Student: The target is a histidine phosphatase family protein from Pseudomonadota: MVNQETDKMFELILMRHAKSDWSSHTADIDRPLNDRGARDAIRMGAYLNQMNLVPDRMVVSTAQRTRETASLLLNHLPLDEKNIIFDRQLYLADRETLCETIESYANDSQRLLILAHNPGMDYIVSYLASSAPPLSSSGKLMTTCAAACFSLDSLDALKKPGQAVLKNLIRPKEIVDNV

The starting design is a 94-residue minibinder: MKLLKEFEVKTNYGPIKIEMFDDDPEIIRIDMIAEEHGFEIRGAVNKETGKNNIEISDDDDEKSNIALKYIAEISPKLREEFGKLGVNLKDIEI

Modelled complex:
Amino acid sequence: MVNQETDKMFELILMRHAKSDWSSHTADIDRPLNDRGARDAIRMGAYLNQMNLVPDRMVVSTAQRTRETASLLLNHLPLDEKNIIFDRQLYLADRETLCETIESYANDSQRLLILAHNPGMDYIVSYLASSAPPLSSSGKLMTTCAAACFSLDSLDALKKPGQAVLKNLIRPKEIVDNV
Amino acid sequence: MKLLKEFEVKTNYGPIKIEMFDDDPEIIRIDMIAEEHGFEIRGAVNKETGKNNIEISDDDDEKSNIALKYIAEISPKLREEFGKLGVNLKDIEI
Repeated sequence: MVNQETDKMFELILMRHAKSDWSSHTADIDRPLNDRGARDAIRMGAYLNQMNLVPDRMVVSTAQRTRETASLLLNHLPLDEKNIIFDRQLYLADRETLCETIESYANDSQRLLILAHNPGMDYIVSYLASSAPPLSSSGKLMTTCAAACFSLDSLDALKKPGQAVLKNLIRPKEIVDNV
Repeated sequence: MKLLKEFEVKTNYGPIKIEMFDDDPEIIRIDMIAEEHGFEIRGAVNKETGKNNIEISDDDDEKSNIALKYIAEISPKLREEFGKLGVNLKDIEI
């Protein structure tokens, strides 16, 4: 009897917020998206829906730019707002905090989306991936609004490096638009 | 917003001007101006943890490649200057 236990497969989407506006003089946590970031977030929501990558739950940093990214994803992602959780611990979270957050919310989710910030997103994606993740043409891993989609056999995959399968890494600039 | 420090670093890719601001109780804002290449690298550094969030002003692939090279070369100097402010700066990635 192999792997017939309670949690066989868990899907995880790790997402960096969309491009933010640096022209304002607000506190960092209040810094909003810029216009390109807003368009990218809408586009990513549509693409995730098209690829059948709709999360059943989102956990989102409390920063304005992550809140705006989440809100704009919903233009095309059919996820009920009650399944969106805002968690201050995700604000500028490191890899360890991101892993802890995943563990906290995973039991009630089959496809969990975590929306937060770099460099924590780069670190957790590099940490989890069983093989080297594809880099963008500019040599970056988690660009703004990028989504890394993982399959984990269990939450034990969070405890050691290289234990998760990266199924897809989606970046707005790399989406081929047929329209 | 209060200017804490201002300095320039010479690199193999041209000079880059660094400005650090007291943005709020938790954050130091940093602007890194690569005038020769027409872009800025902007970020927020948590005062307590040294964690950071860094973005380039223009996400063009060519400028992003140059920005990564700047960051790699200036990172030791940035750690030194944040260390003088009592901040243990973590690894910087765009």

How does it sit?

Tutor: All structures and binding effects here are computed predictions, not measurements. The binder's fifth strand makes backbone hydrogen bonds to target R16 and K19, and its E55 reaches target S20, W22 and R31. Other strands meet target D28, while the helix lies against target S137 and S138. Each round starts from the best design so far, the parent.

Student: What does L68→V do in the binder's helix?

Tutor: Predicted affinity is higher, and the change is kept. Leucine only grazes the target's S138–K140 loop, whereas valine rests against target K140. The shorter side chain may let the helix settle better.

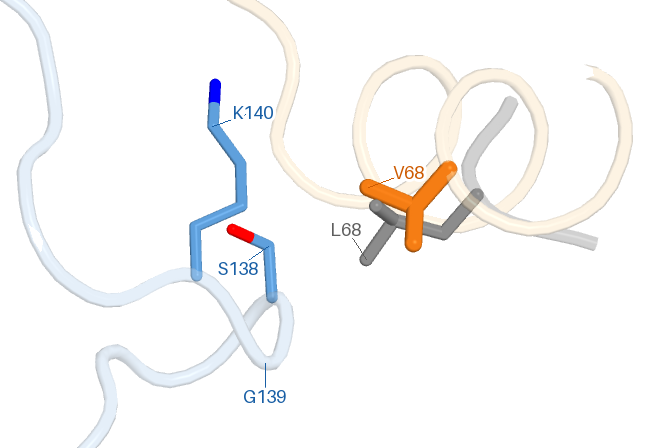
L68→V beside target S138, G139 and K140, with the old side chain gray, the new one orange and target residues blue. These views use one predicted model apiece and draw its polar contacts as dashes; the text counts only contacts that most of the models share.

Student: And D23→N/I56→L, in the second and fifth strands?

Tutor: Predicted affinity is about the same, so the parent stays. Binder position 23 loses its hydrogen bond to the backbone of target D28, but binder D24 picks one up, perhaps compensating. Position 56 holds target K19 through its backbone with either side chain.

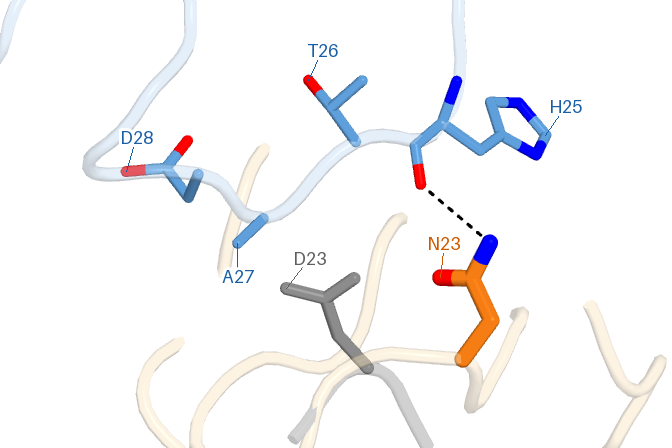
D23→N near target H25, T26, A27 and D28.

Student: What about D61→R, in the helix?

Tutor: It is predicted to bind far more weakly. Aspartate hydrogen-bonds to target S137 and pairs with target K173, so reversing its charge plausibly causes repulsion. The variant cannot be placed reliably, leaving its contacts unknown.

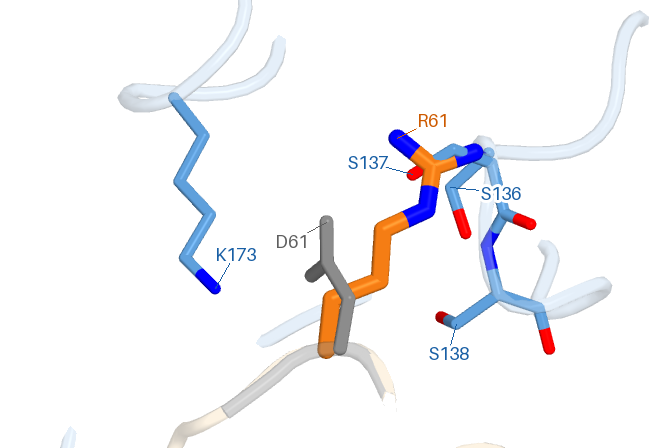
D61→R laid onto the parent's pose, near target S137, S138 and K173.

Student: How does the loop change D58→Q fare?

Tutor: Predicted affinity is lower. Aspartate only brushes target K19, and the variant's placement is uncertain, so contacts don't explain this. Losing negative charge near a lysine might matter.

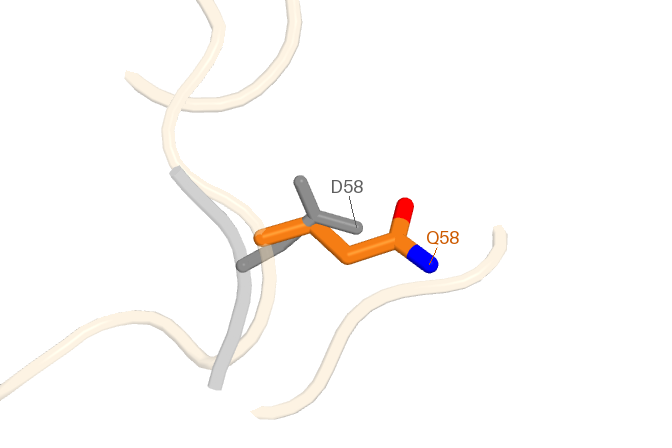
D58→Q, with no target residue close enough to draw.

Student: And K51→R, in the fifth strand?

Tutor: Predicted binding hardly moves, and lysine stays. Arginine preserves the salt bridge to target D94, the hydrogen bond to target T97 and the packing against target L92, as one long, positive side chain replaces another.

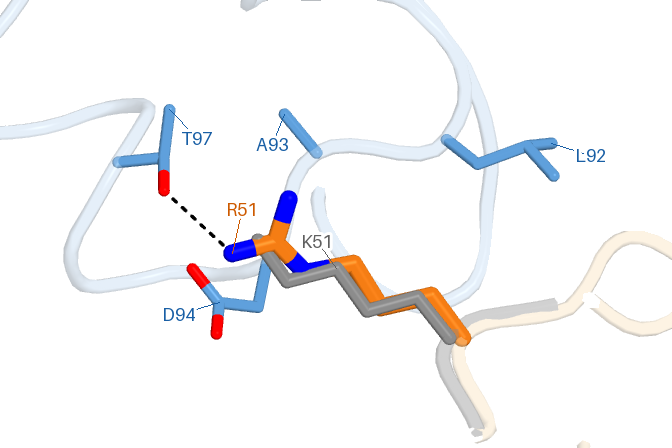
K51→R beside target L92, D94 and T97.

Student: What happens with N53→D, along the same strand?

Tutor: It is predicted to bind more tightly and becomes the parent. A hydrogen bond to target R65 becomes a salt bridge, and aspartate hydrogen-bonds to target H17 and H117. This pocket of arginine and histidines appears to suit a negative charge.

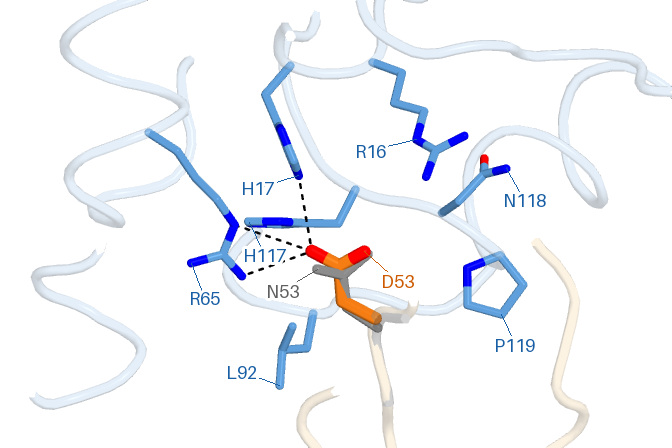
N53→D among target R16, H17, R65 and H117.

Student: And S57→N, in the loop after it?

Tutor: Predicted affinity is lower. Neither side chain makes much contact, although asparagine edges toward target W22. Binder E55 loses its hydrogen bond to that tryptophan, which may contribute, but the cause is unclear.

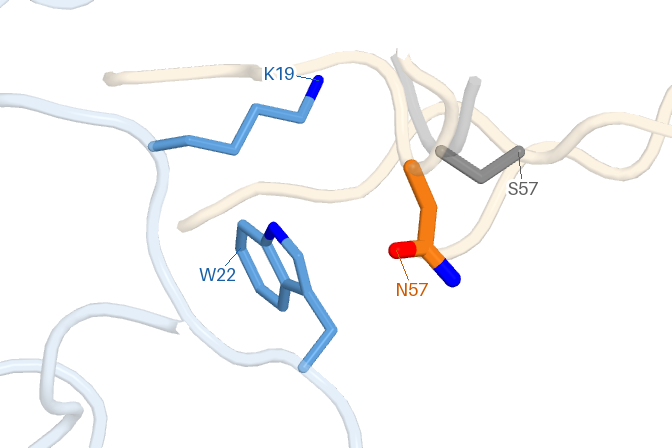
S57→N near target K19 and W22.

Student: What does A44→Y do in the fourth strand?

Tutor: The variant is predicted to bind much more weakly. Tyrosine keeps alanine's contact with target D28 and adds packing and a hydrogen bond with target R31. Yet binder E55 lets go of the backbone of target S20, and binder K51 leaves target L92, suggesting that the ring's bulk disturbs the fifth strand.

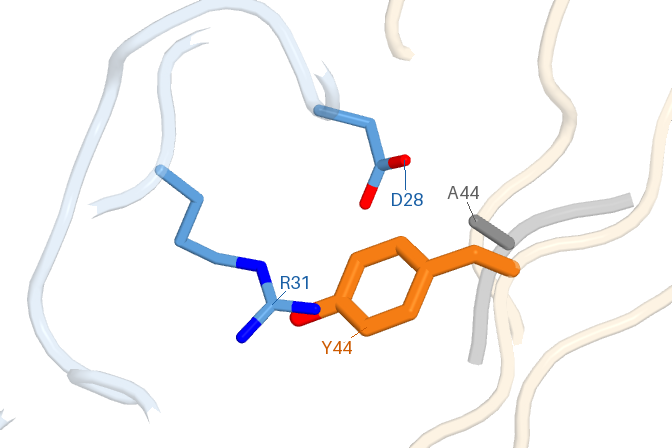
A44→Y beside target D28 and R31.

Student: And I27→V, in the third strand?

Tutor: Predicted affinity is essentially level, so isoleucine stays. The smaller valine largely loses the packing against target D28, which suggests that this contact contributes little or is offset elsewhere.

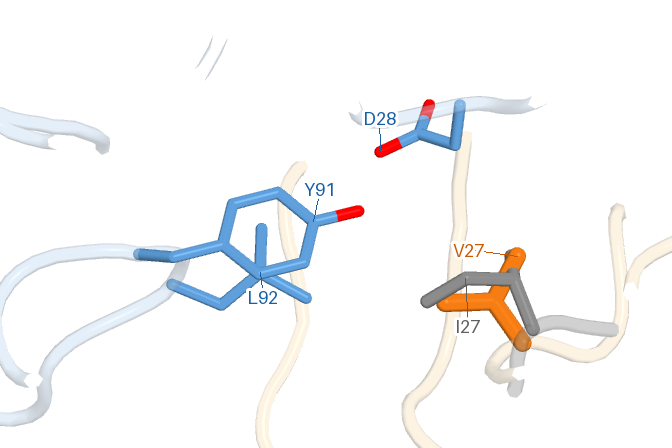
I27→V near target D28, Y91 and L92.

Student: How about K51→D?

Tutor: It is predicted to bind more weakly. Contact with target L92 survives, but where lysine lies against target D94, aspartate brings one negative charge close to another. Repulsion is the likely cost.

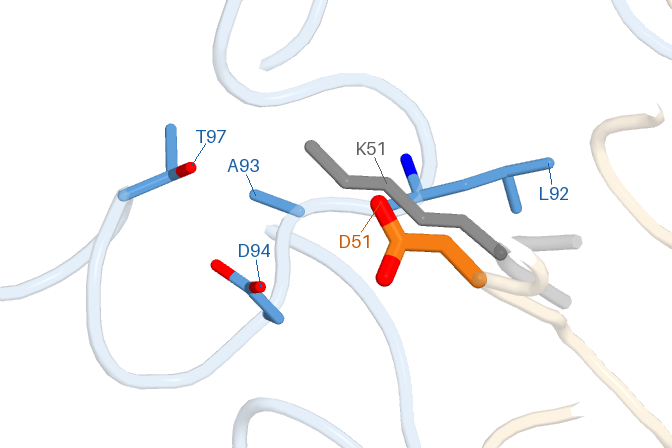
K51→D beside target L92, D94 and T97.

Student: What of E55→N/I94→V, in the fifth strand and at the binder's tail?

Tutor: Predicted affinity is far lower. Asparagine reaches target R16 but gives up glutamate's salt bridge to target R31 and hydrogen bonds to target S20 and W22. Valine loosens the contact with target K140. Losing the glutamate looks costlier, though this round cannot separate the changes.

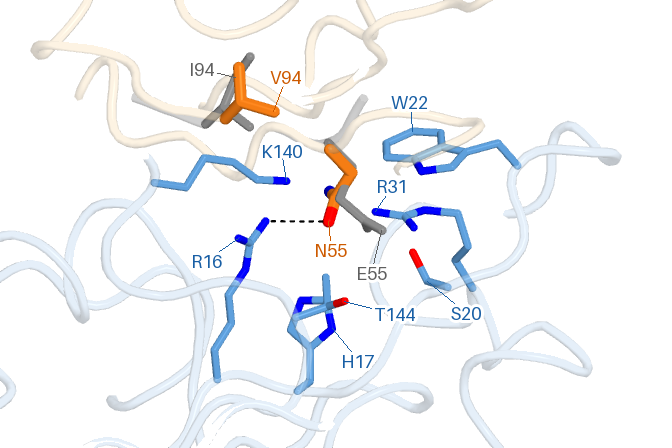
E55→N/I94→V with target R16, S20, W22, R31 and K140.

Student: And R29→M/I94→W, in the third strand and tail?

Tutor: This pair is predicted to bind far more weakly. Methionine lies against target W22 and removes a positive charge near target R31, but loses arginine's hydrogen bond to the backbone of target T26. Tryptophan meets target K140, as isoleucine does. The lost bond, the added bulk or both could be responsible.

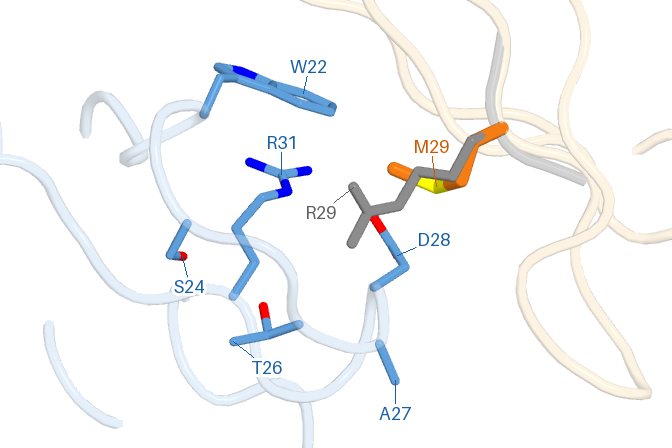
R29→M near target W22, T26 and R31.

Student: What does N65→Y do in the helix?

Tutor: It leaves predicted affinity about where it is, and isn't kept. Both residues lean on target S138, and the larger ring finds no new partner.

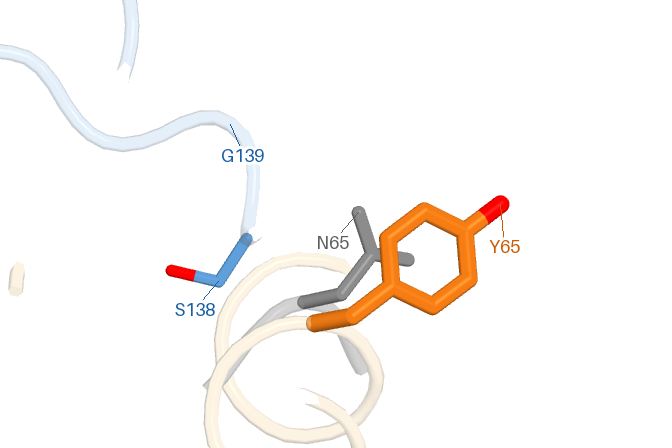
N65→Y beside target S138 and G139.

Student: And K51→F?

Tutor: Predicted affinity is lower. The ring keeps contact with target D94 and spreads over target A93, P119, G120 and Y123, but leaves target L92. A rigid ring may fit poorly here despite touching more surface.

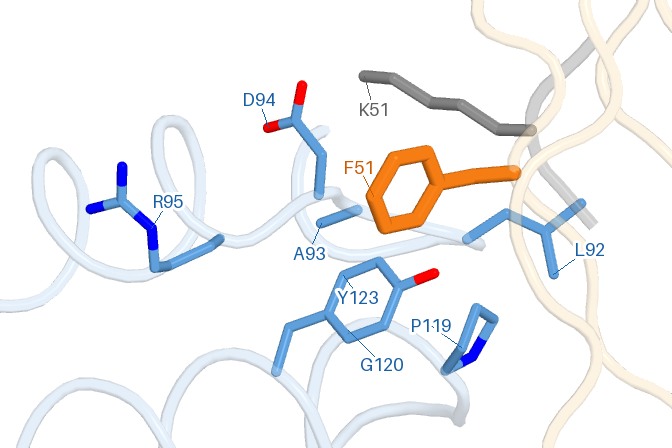
K51→F among target L92, D94, P119 and Y123.

Student: What about I54→M/N65→I, in the fifth strand and helix?

Tutor: Together they are predicted to bind more tightly, and both carry forward. Position 54 keeps its backbone bond to target R16, and position 65 still touches target S138, so their own contacts don't explain the gain. Binder E93 newly rests against target P119 and D122, hinting at a shift in fit. Neither change can be credited alone.

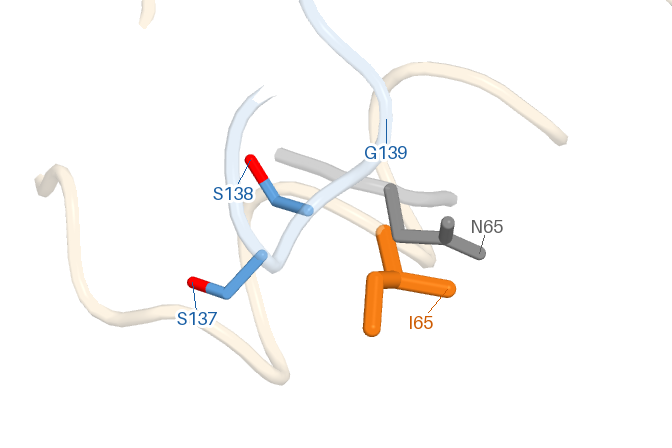
N65→I beside target S137, S138 and G139.

Student: And K51→M?

Tutor: Predicted affinity is higher, making this the parent. Methionine gives up the salt bridge but still lies against target L92 and D94, and also reaches target P119 and Y123. Its flexible, nonpolar chain seems to span the patch without aspartate's repulsion or phenylalanine's rigidity.

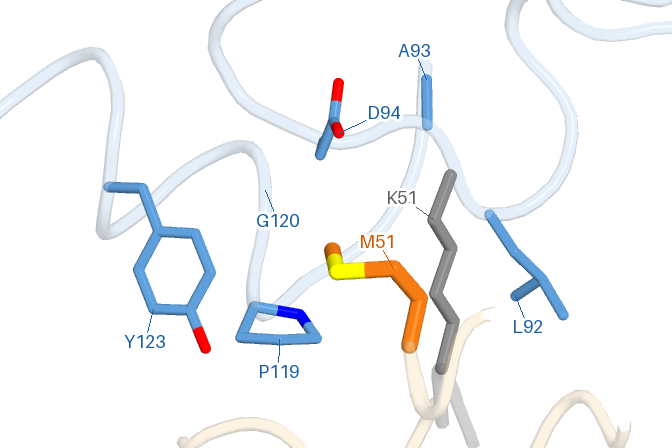
K51→M among target L92, D94, P119 and Y123.

Student: What does D23→N do alone?

Tutor: It is predicted to bind more tightly and is kept. In this parent, aspartate has no steady partner, while asparagine, whose amide can donate a hydrogen bond, bonds to the backbone of target T26. The earlier neutral result may reflect the different parent or the accompanying I56→L.

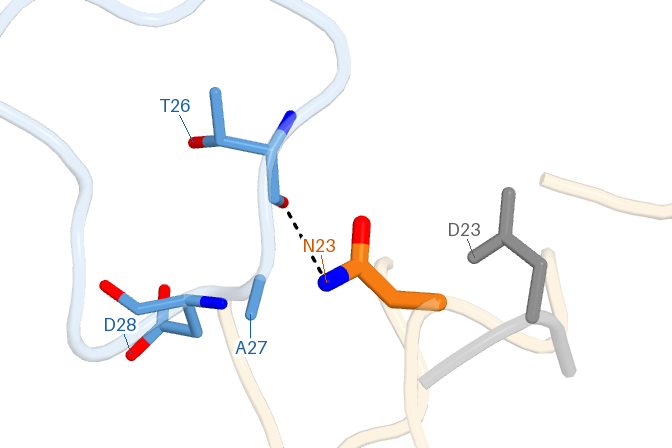
D23→N beside target T26, A27 and D28.

Student: And E93→R, in the tail?

Tutor: Predicted affinity is much the same, so glutamate stays. Arginine turns a like-charge encounter with target D122 into a salt bridge, but the backbone hydrogen bond to target N118 disappears. The effects may cancel.

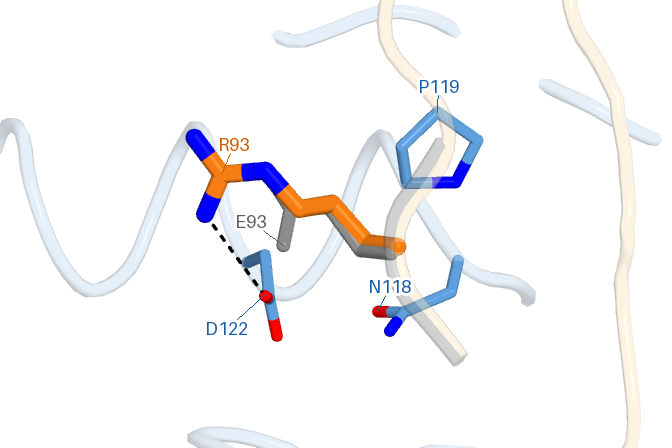
E93→R near target N118, P119 and D122.

Student: Which design is best overall?

Tutor: The one carrying D23→N/K51→M/N53→D/I54→M/N65→I/L68→V, with a confidently modelled interface and far higher predicted affinity than the start: MKLLKEFEVKTNYGPIKIEMFDNDPEIIRIDMIAEEHGFEIRGAVNKETGMNDMEISDDDDEKSIIAVKYIAEISPKLREEFGKLGVNLKDIEI

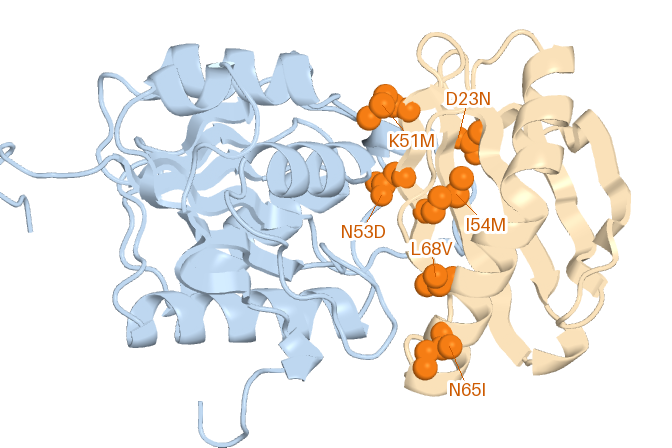
The final complex, with the target pale blue, the binder pale orange and side chains that differ from the start as orange spheres.

Student: So what does this target want from a binder?

Tutor: The predictions favor a strand whose backbone bonds to target R16 and K19, with acidic side chains as anchors: binder D53 among target R16, H17, R65 and H117, and binder E55 against target S20, W22 and R31. They also favor flexible, nonpolar methionine at binder position 51, a small residue at 44, valine at 68 and, in the final setting, an amide at 23. Binder M54 and I65 are supported only as a pair.

They argue against giving up the binder's aspartates at 58 and 61, placing a ring at 44 or 51, putting an acid at 51, or using asparagine at 57. Replacing binder R29 or E55 also looks risky, though each is changed only together with binder I94.